A binder for this putative zinc ribbon domain-containing protein faces a surface of loops and helices where greasy and charged side chains mingle. How can a nanobody bury the first kind without stranding the second?

Target: MVQKTICQSCGTPIVSEEEFGTNADGSLNYEYCRKCFQNGKFTEPNITMEEMIKKVATEMIEIEKIPSKYAYKIAREYIPELKRWRSGPKS

Starting nanobody: QVQLQESGGGLVQPGGSLRLSCAASGSTSAIFEMGWYRQAPGKQRELVAAIRIDGITRYADSVKGRFTISRDNAKNTVYLQMNSLKPEDTAVYYCTAALYFESDPYWGQGTQVTVSS

The two are predicted to dock like this:
């Protein structure tokens, strides 16, 4: 039952089966969450990495009363390393 | 790193109530979901209830209508109100926290709940 994965687009932990994204054939996608990936496509295909950083940081700030500087520090550190945003293998 | 401290367990008669608390400390700013799992002797650990930072809750079918999870974001504390307790609710109850960007949740040490005459 405990899922040990994070969404490779937004970094949220995927905590239940219904939070996994969906492929074009309706099967579960185990790399991305439902909010980011549906029917084989990103729900926000044109969002930039910087916009995703702001989106995730804003969610953390609005709900958790986290200092704005700390939320952005975390998001800036981790978002670029997710599969959606990586430019390729490190040399 | 997150540390989780459970409290509120104990011995209670069938039909009684208990309120469990779990306080999170340490690097708590990235918590996405907190919740409770339980494990009875000889059984697998199972979800009881969880609450996301946006307030969305989920419950095991066996506790729906009897247990209520709630969260005090200012105190980084989650509560489990357990009503109409039954002997089959006897277990060690573990607090959990799932964080942004971390694949493995954090676990508390557990608190014993015993429902017996």
């Amino acid at each position: 039952m405990v899922q040990k994965t994070i969404c490779q687009s937004c970094g949220t932990p995927i905590v239940s089966e219904e939070e996994f994204g969906t492929n074009a054939d309706g099967s579960l996608n185990y790399e991305y969450c439902r909010k980011c990936f549906q029917n084989g496509k990103f729900t926000e295909p044109n969002i930039t990495m910087e916009e995703m950083i702001k989106k995730v940081a804003t969610e953390m700030i609005e709900i958790e009363k986290i200092p704005s500087k700390y939320a952005y520090k975390i998001a800036r550190e981790y978002i670029p390393e997710l599969k959606r945003w990586r430019s390729g293998p490190k040399s | 790193q997150v540390q989780l401290q459970e409290s509120g367990g104990g011995l209670v008669q069938p039909g009684g109530s208990l309120r469990l608390s779990c306080a999170a400390s340490g690097s708590t700013s990235a918590i996405f979901e907190m919740g409770w799992y339980r494990q009875a002797p000889g059984k697998q650990r199972e979800l009881v209830a969880a609450i996301r930072i946006d307030g969305i809750t989920r419950y095991a079918d066996s506790v729906k209508g009897r247990f209520t999870i709630s969260r005090d974001n200012a105190k980084n504390t989650v509560y489990l109100q357990m009503n109409s307790l039954k002997p089959e609710d006897t277990a060690v109850y573990y607090c959990t926290a799932a964080l942004y960007f971390e694949s493995d949740p954090y676990w508390g040490q557990g608190t014993q709940v015993t429902v017996s005459s």

None of these binders has been made or assayed; structures and outcomes alike are computed. Numbering is sequential along each chain. Each design mutates the incumbent, the best nanobody so far, and its mutations are kept only if it takes over.

Problem. The starting nanobody has no reliable pose, so its contacts are unknown. Rate methionine in place of its CDR2 Asp54.

Solution. Harmful, the prediction says. Trading charge for grease yields no trustworthy pose, and no contacts to explain the decline.

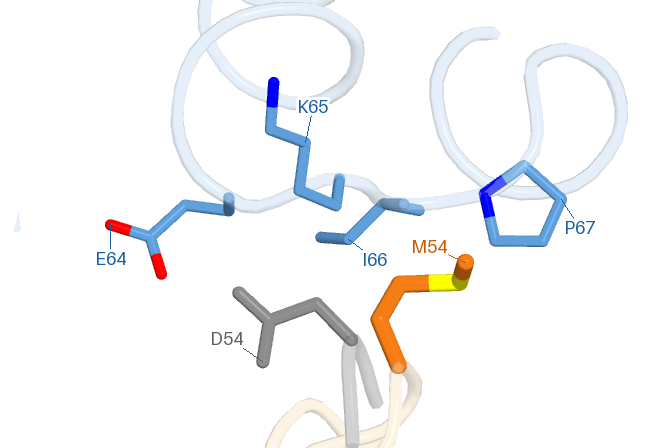
Methionine (orange) in place of Asp54 (gray), with target Glu64, Lys65, Ile66 and Pro67 (blue). The close-ups each come from a single predicted structure, whose polar contacts are dashed; only those that persist from model to model count as bonds in the text.

Problem. How would you describe the impact of asparagine in place of CDR3 Ser103?

Solution. Negative, as modelled. With the larger polar side chain, the pose remains uncertain, as does the cause.

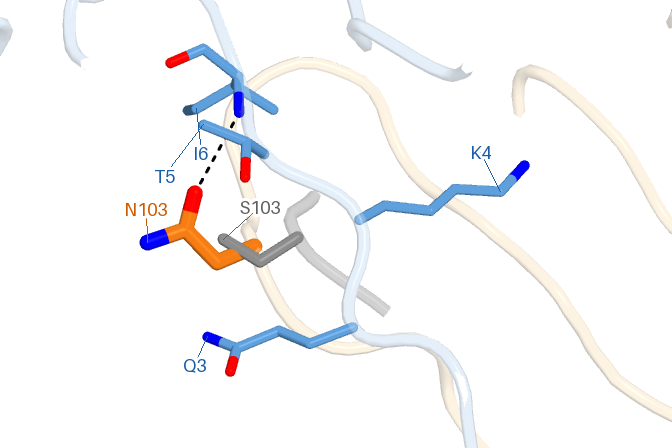
Asparagine in place of Ser103, with target Gln3, Lys4, Thr5 and Ile6.

Problem. Is leucine in place of CDR1 Ser29 a downgrade?

Solution. Yes, a predicted downgrade. The added hydrocarbon brings no dependable pose to interpret.

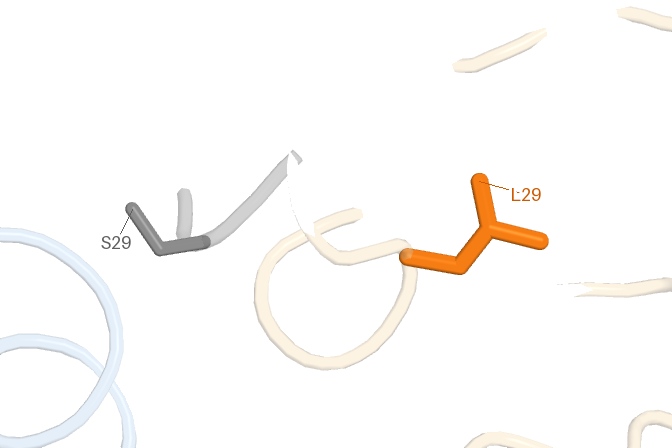
Leucine in place of Ser29, with no target residue near enough to draw.

Problem. Rate leucine in place of CDR1 Ala30 together with arginine in place of CDR3 Glu102.

Solution. Beneficial, by prediction, and this becomes the incumbent. A credible pose appears, with Leu30 against the target's helical Ile74 and Arg102 grazing target Ile6. The hydrophobic pairing plausibly helps, but neither mutation can claim sole credit.

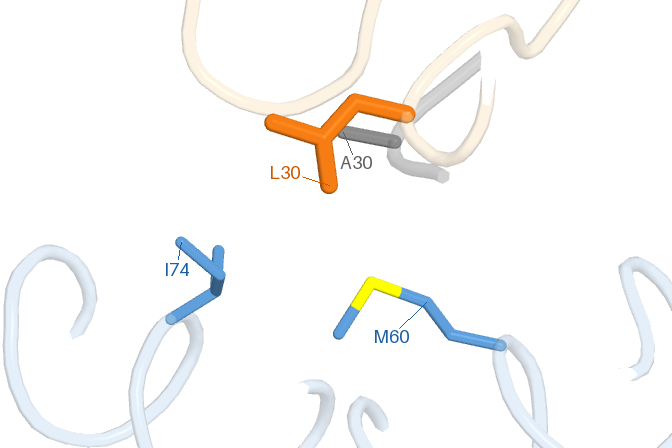
Leucine in place of Ala30, with target Met60 and Ile74.

Problem. CDR1 Ile31 only brushes target Glu64. What is the impact of asparagine in its place?

Solution. Strongly negative, as computed, and the pose becomes unreliable. So faint a contact cannot explain this; isoleucine may support the loop's shape.

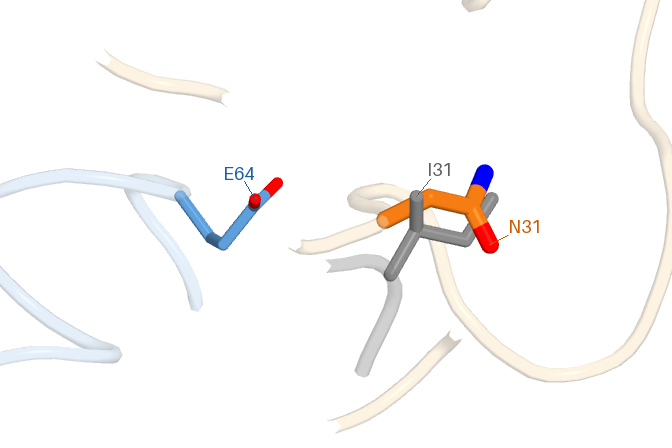
Asparagine in place of Ile31, with target Glu64.

Problem. CDR2 Arg52 forms a salt bridge with target Glu19. Is leucine in its place a downgrade?

Solution. Yes, a large predicted one, with no convincing pose. Leucine cannot pair with a carboxylate, so an anchor is probably lost.

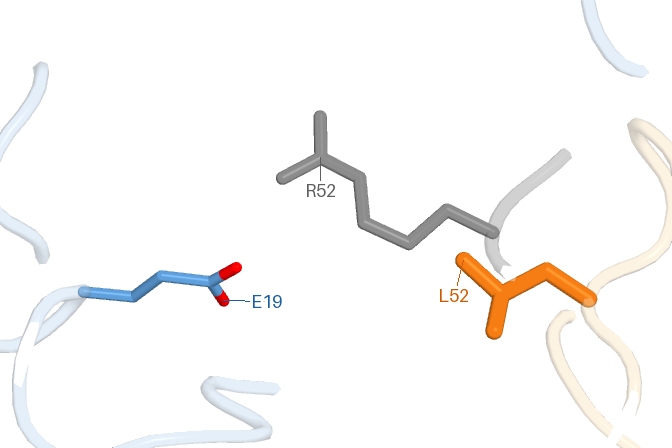
Leucine in place of Arg52, with target Glu19.

Problem. CDR3 Ala98 rests on Pro13 in a target loop. Rate valine in its place.

Solution. Beneficial, as modelled, giving a new incumbent. Val98 keeps the proline contact, and binder Tyr100 now packs against target Glu64. Two extra methyl groups may seat the loop more snugly.

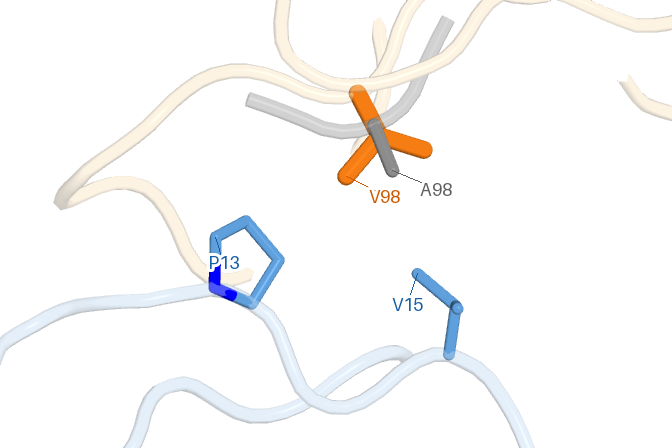
Valine in place of Ala98, with target Pro13 and Val15.

Problem. Binder Val98 lies against target Pro13, and Arg102 skims target Ile6. What is the impact of leucine in place of Val98 with glutamate in place of Arg102?

Solution. Strongly negative, by prediction. Leu98 still meets Pro13, and Glu102 grazes Ile6 and Pro13. However, binder Phe32, Tyr100 and Phe101 lose their packing on target Val15, Glu64 and Met60 respectively, and binder Arg52 nears the like-charged target Lys35. Extra bulk or reversed charge could be shifting the interface.

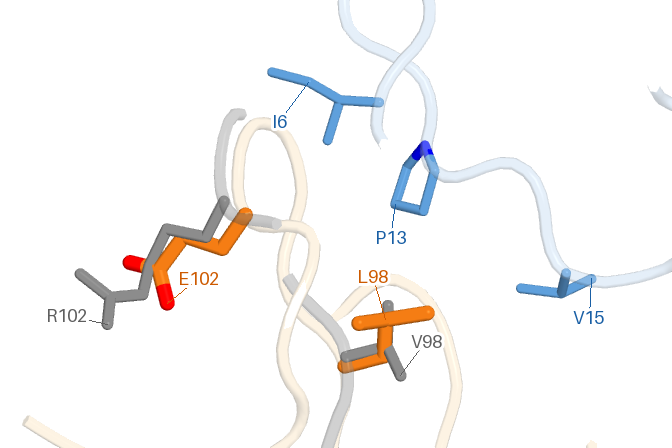
Leucine in place of Val98 and glutamate in place of Arg102, with target Ile6, Pro13 and Val15.

Problem. CDR3 Tyr100 packs against target Thr12, Pro13, Met60 and Glu64, hydrogen bonding to the last. Is asparagine in its place a downgrade?

Solution. Yes, a severe one in the model, leaving the pose in doubt. Asparagine is probably too short to span the target's loop and helix.

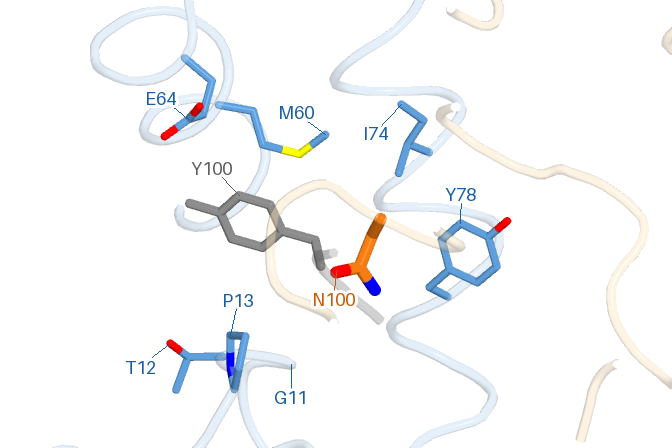
Asparagine in place of Tyr100, with target Thr12, Pro13, Met60 and Glu64.

Problem. CDR2 Arg58 packs against target Val15 and hydrogen bonds to its backbone, but sits near the positive target Lys4. Rate phenylalanine in its place.

Solution. Very harmful, as predicted, with no dependable pose. The hydrogen bond, which a phenyl ring cannot supply, apparently matters more than the repulsion.

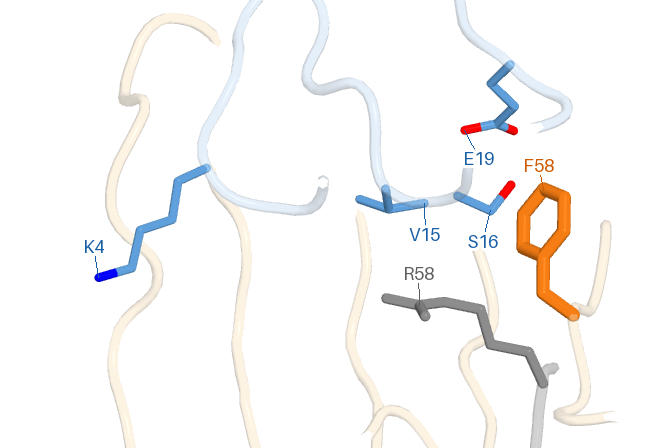
Phenylalanine in place of Arg58, with target Lys4, Val15, Ser16 and Glu19.

Problem. CDR1 Phe32 covers target Thr12, Pro13 and Val15. What is the impact of isoleucine in its place?

Solution. Sharply negative, as computed, and the pose turns uncertain. Hydrophobicity alone seems insufficient; a flat ring may fit the proline better than a branched chain.

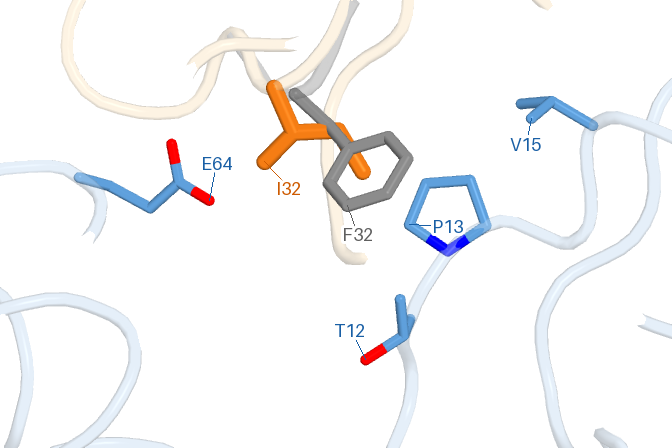
Isoleucine in place of Phe32, with target Thr12, Pro13 and Val15.

Problem. CDR3 Phe101 nestles among target Gly11, Met60, Ile74, Tyr78 and Ile79, its backbone hydrogen bonded to that of Gly11. Is asparagine in its place a downgrade?

Solution. Yes, a steep predicted drop, without a reliable pose. A small amide likely leaves this greasy pocket underfilled and sheds water for little return.

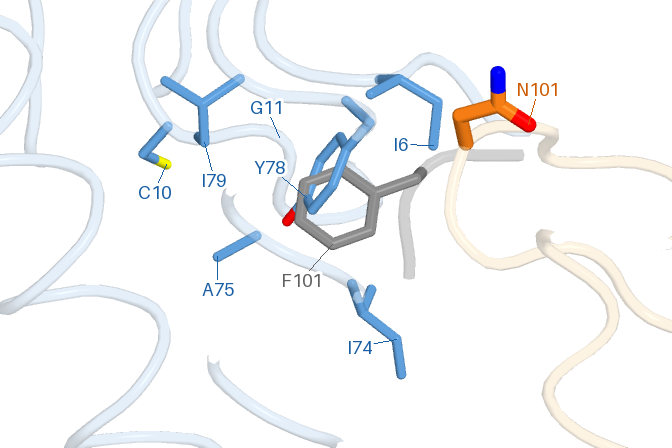
Asparagine in place of Phe101, with target Gly11, Ile74, Tyr78 and Ile79.

Problem. Binder Phe32 and Tyr100 both contact target Thr12 and Pro13. Rate threonine in place of Phe32 with leucine in place of Tyr100.

Solution. Very harmful, the model says, and no credible pose remains. Threonine covers less surface, and leucine cannot hydrogen bond to target Glu64; either may be responsible.

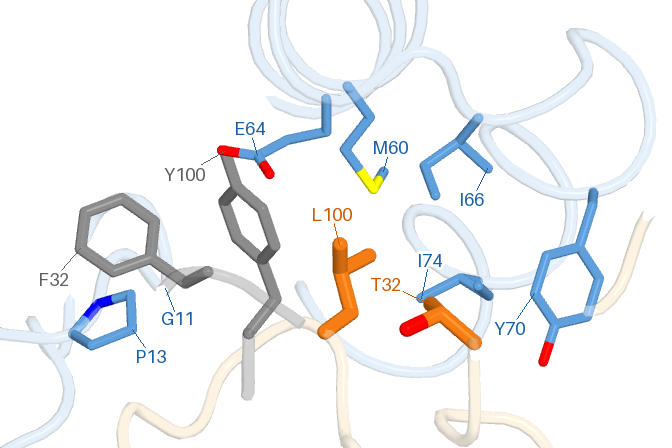
Threonine in place of Phe32 and leucine in place of Tyr100, with target Pro13, Met60 and Glu64.

Problem. Binder Phe101 occupies the target's hydrophobic pocket, while CDR3 Pro105 lightly touches target Val2 and Lys4. What is the impact of alanine in place of Phe101 with arginine in place of Pro105?

Solution. Heavily negative, by prediction, with the pose unresolved. Emptying the pocket would fit the asparagine result, though Arg105 may share the blame.

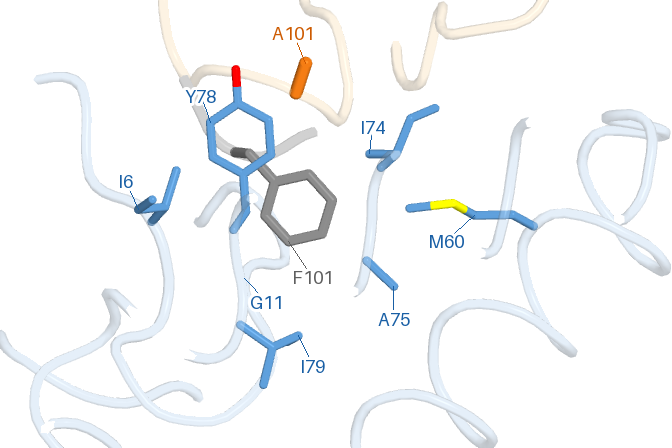
Alanine in place of Phe101, with target Met60, Ile74, Tyr78 and Ile79.

Problem. Binder Ser29 grazes target Ile66 and Tyr70, and CDR3 Leu99 grazes target Pro13. Is aspartate in place of Ser29 with isoleucine in place of Leu99 a downgrade?

Solution. No, the model sees a lateral move, and the incumbent stays. Asp29 leans on Tyr70, while Ile99 still just reaches Pro13. Both positions seem peripheral, unless their effects cancel.

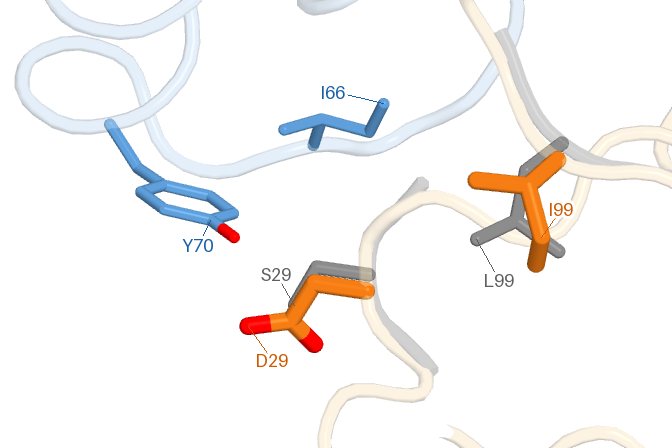
Aspartate in place of Ser29 and isoleucine in place of Leu99, with target Ile66 and Tyr70.

Problem. Binder Pro105 skims target Val2 and Lys4. Rate asparagine in its place.

Solution. Harmful, as computed. Asn105 packs against Lys4, and binder Asp54 against target Ile63, but binder Tyr100 and Phe101 lose packing on target Glu64 and Met60 respectively. Proline's rigidity may hold CDR3 in position.

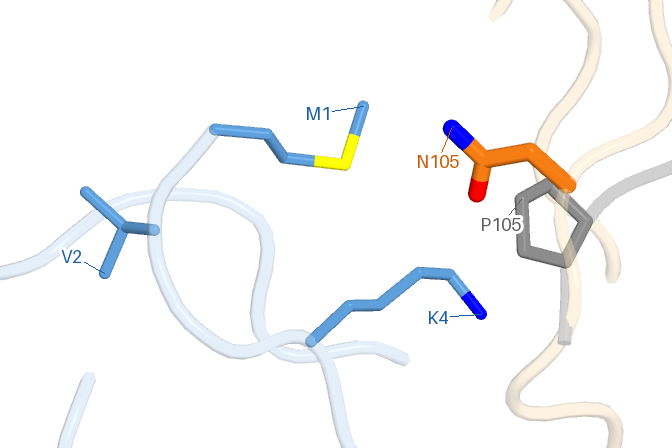
Asparagine in place of Pro105, with target Met1, Val2 and Lys4.

Problem. Binder Tyr100 touches target Thr12, Pro13 and Met60 and hydrogen bonds to target Glu64. What is the impact of arginine in its place?

Solution. Strongly positive, by prediction, making a new incumbent. Arg100 forms salt bridges with target Glu59 and Glu64, hydrogen bonds to Thr12 and still packs against Met60. Binder Tyr37 gains contact with target Met1, and binder Val98 and Arg102 with target Gln3, though Phe32 leaves target Val15. Arginine likely succeeds by combining reach with a charge that suits both acids.

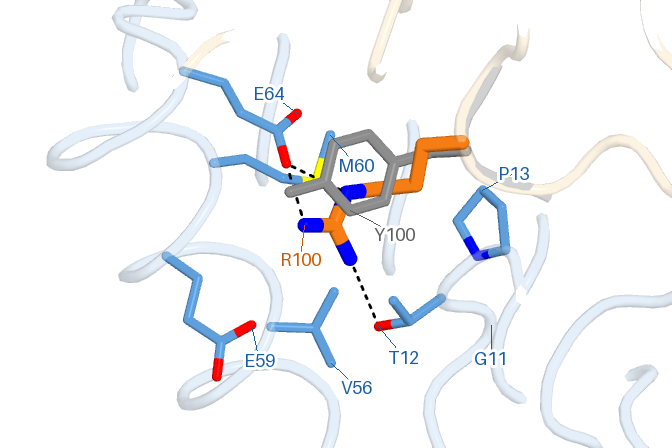
Arginine in place of Tyr100, with target Thr12, Glu59, Met60 and Glu64.

Problem. CDR2 Ile53 rests against target Glu64. Is glutamate in its place a downgrade?

Solution. No, essentially level in the model, so the incumbent stands. Glu53 keeps the contact; perhaps solvent exposure softens the meeting of like charges.

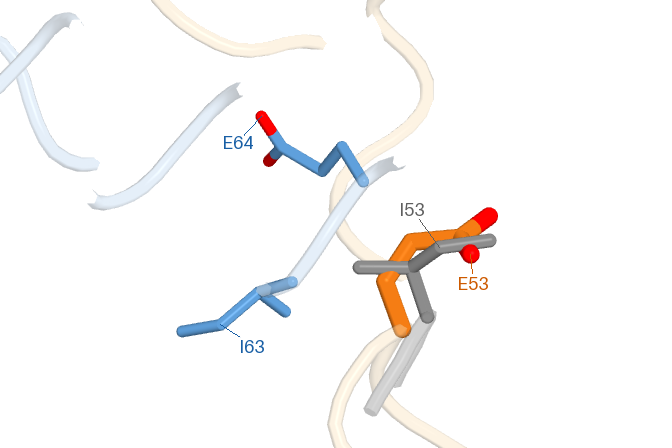
Glutamate in place of Ile53, with target Ile63 and Glu64.

The best design carries Leu30, Val98, Arg100 and Arg102. It has a confidently modelled interface and is predicted to bind far better than the starting nanobody.

Final nanobody: QVQLQESGGGLVQPGGSLRLSCAASGSTSLIFEMGWYRQAPGKQRELVAAIRIDGITRYADSVKGRFTISRDNAKNTVYLQMNSLKPEDTAVYYCTAVLRFRSDPYWGQGTQVTVSS

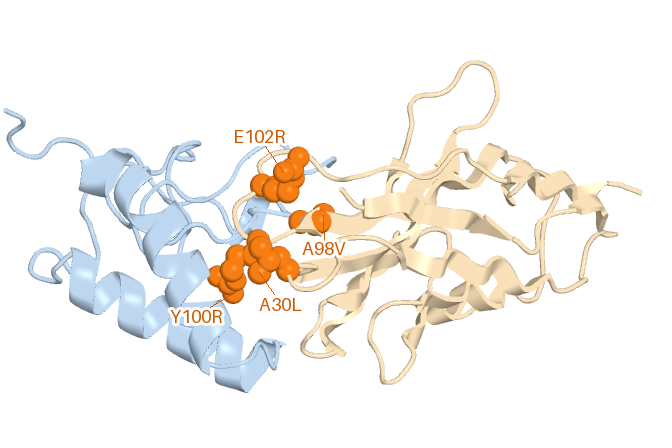
The final complex, target pale blue and binder pale orange, with mutated side chains as orange spheres.

For this target, the predictions favor a hydrophobic center flanked by arginines. Binder position 101 wants a large nonpolar ring among target Met60, Ile74, Tyr78 and Ile79, with Leu30 also covering Ile74. The target's Pro13 loop suits an aromatic at binder position 32 and a compact valine at 98. Arginines serve at 100 for target Glu59 and Glu64, at 52 for Glu19, and at 58 for the Val15 backbone.

The models also favor keeping binder Ile31 and Pro105, while position 53 looks more forgiving. They discourage shrinking Phe32 or Phe101, putting a short side chain at 100, or trading Arg52 or Arg58 for hydrocarbon.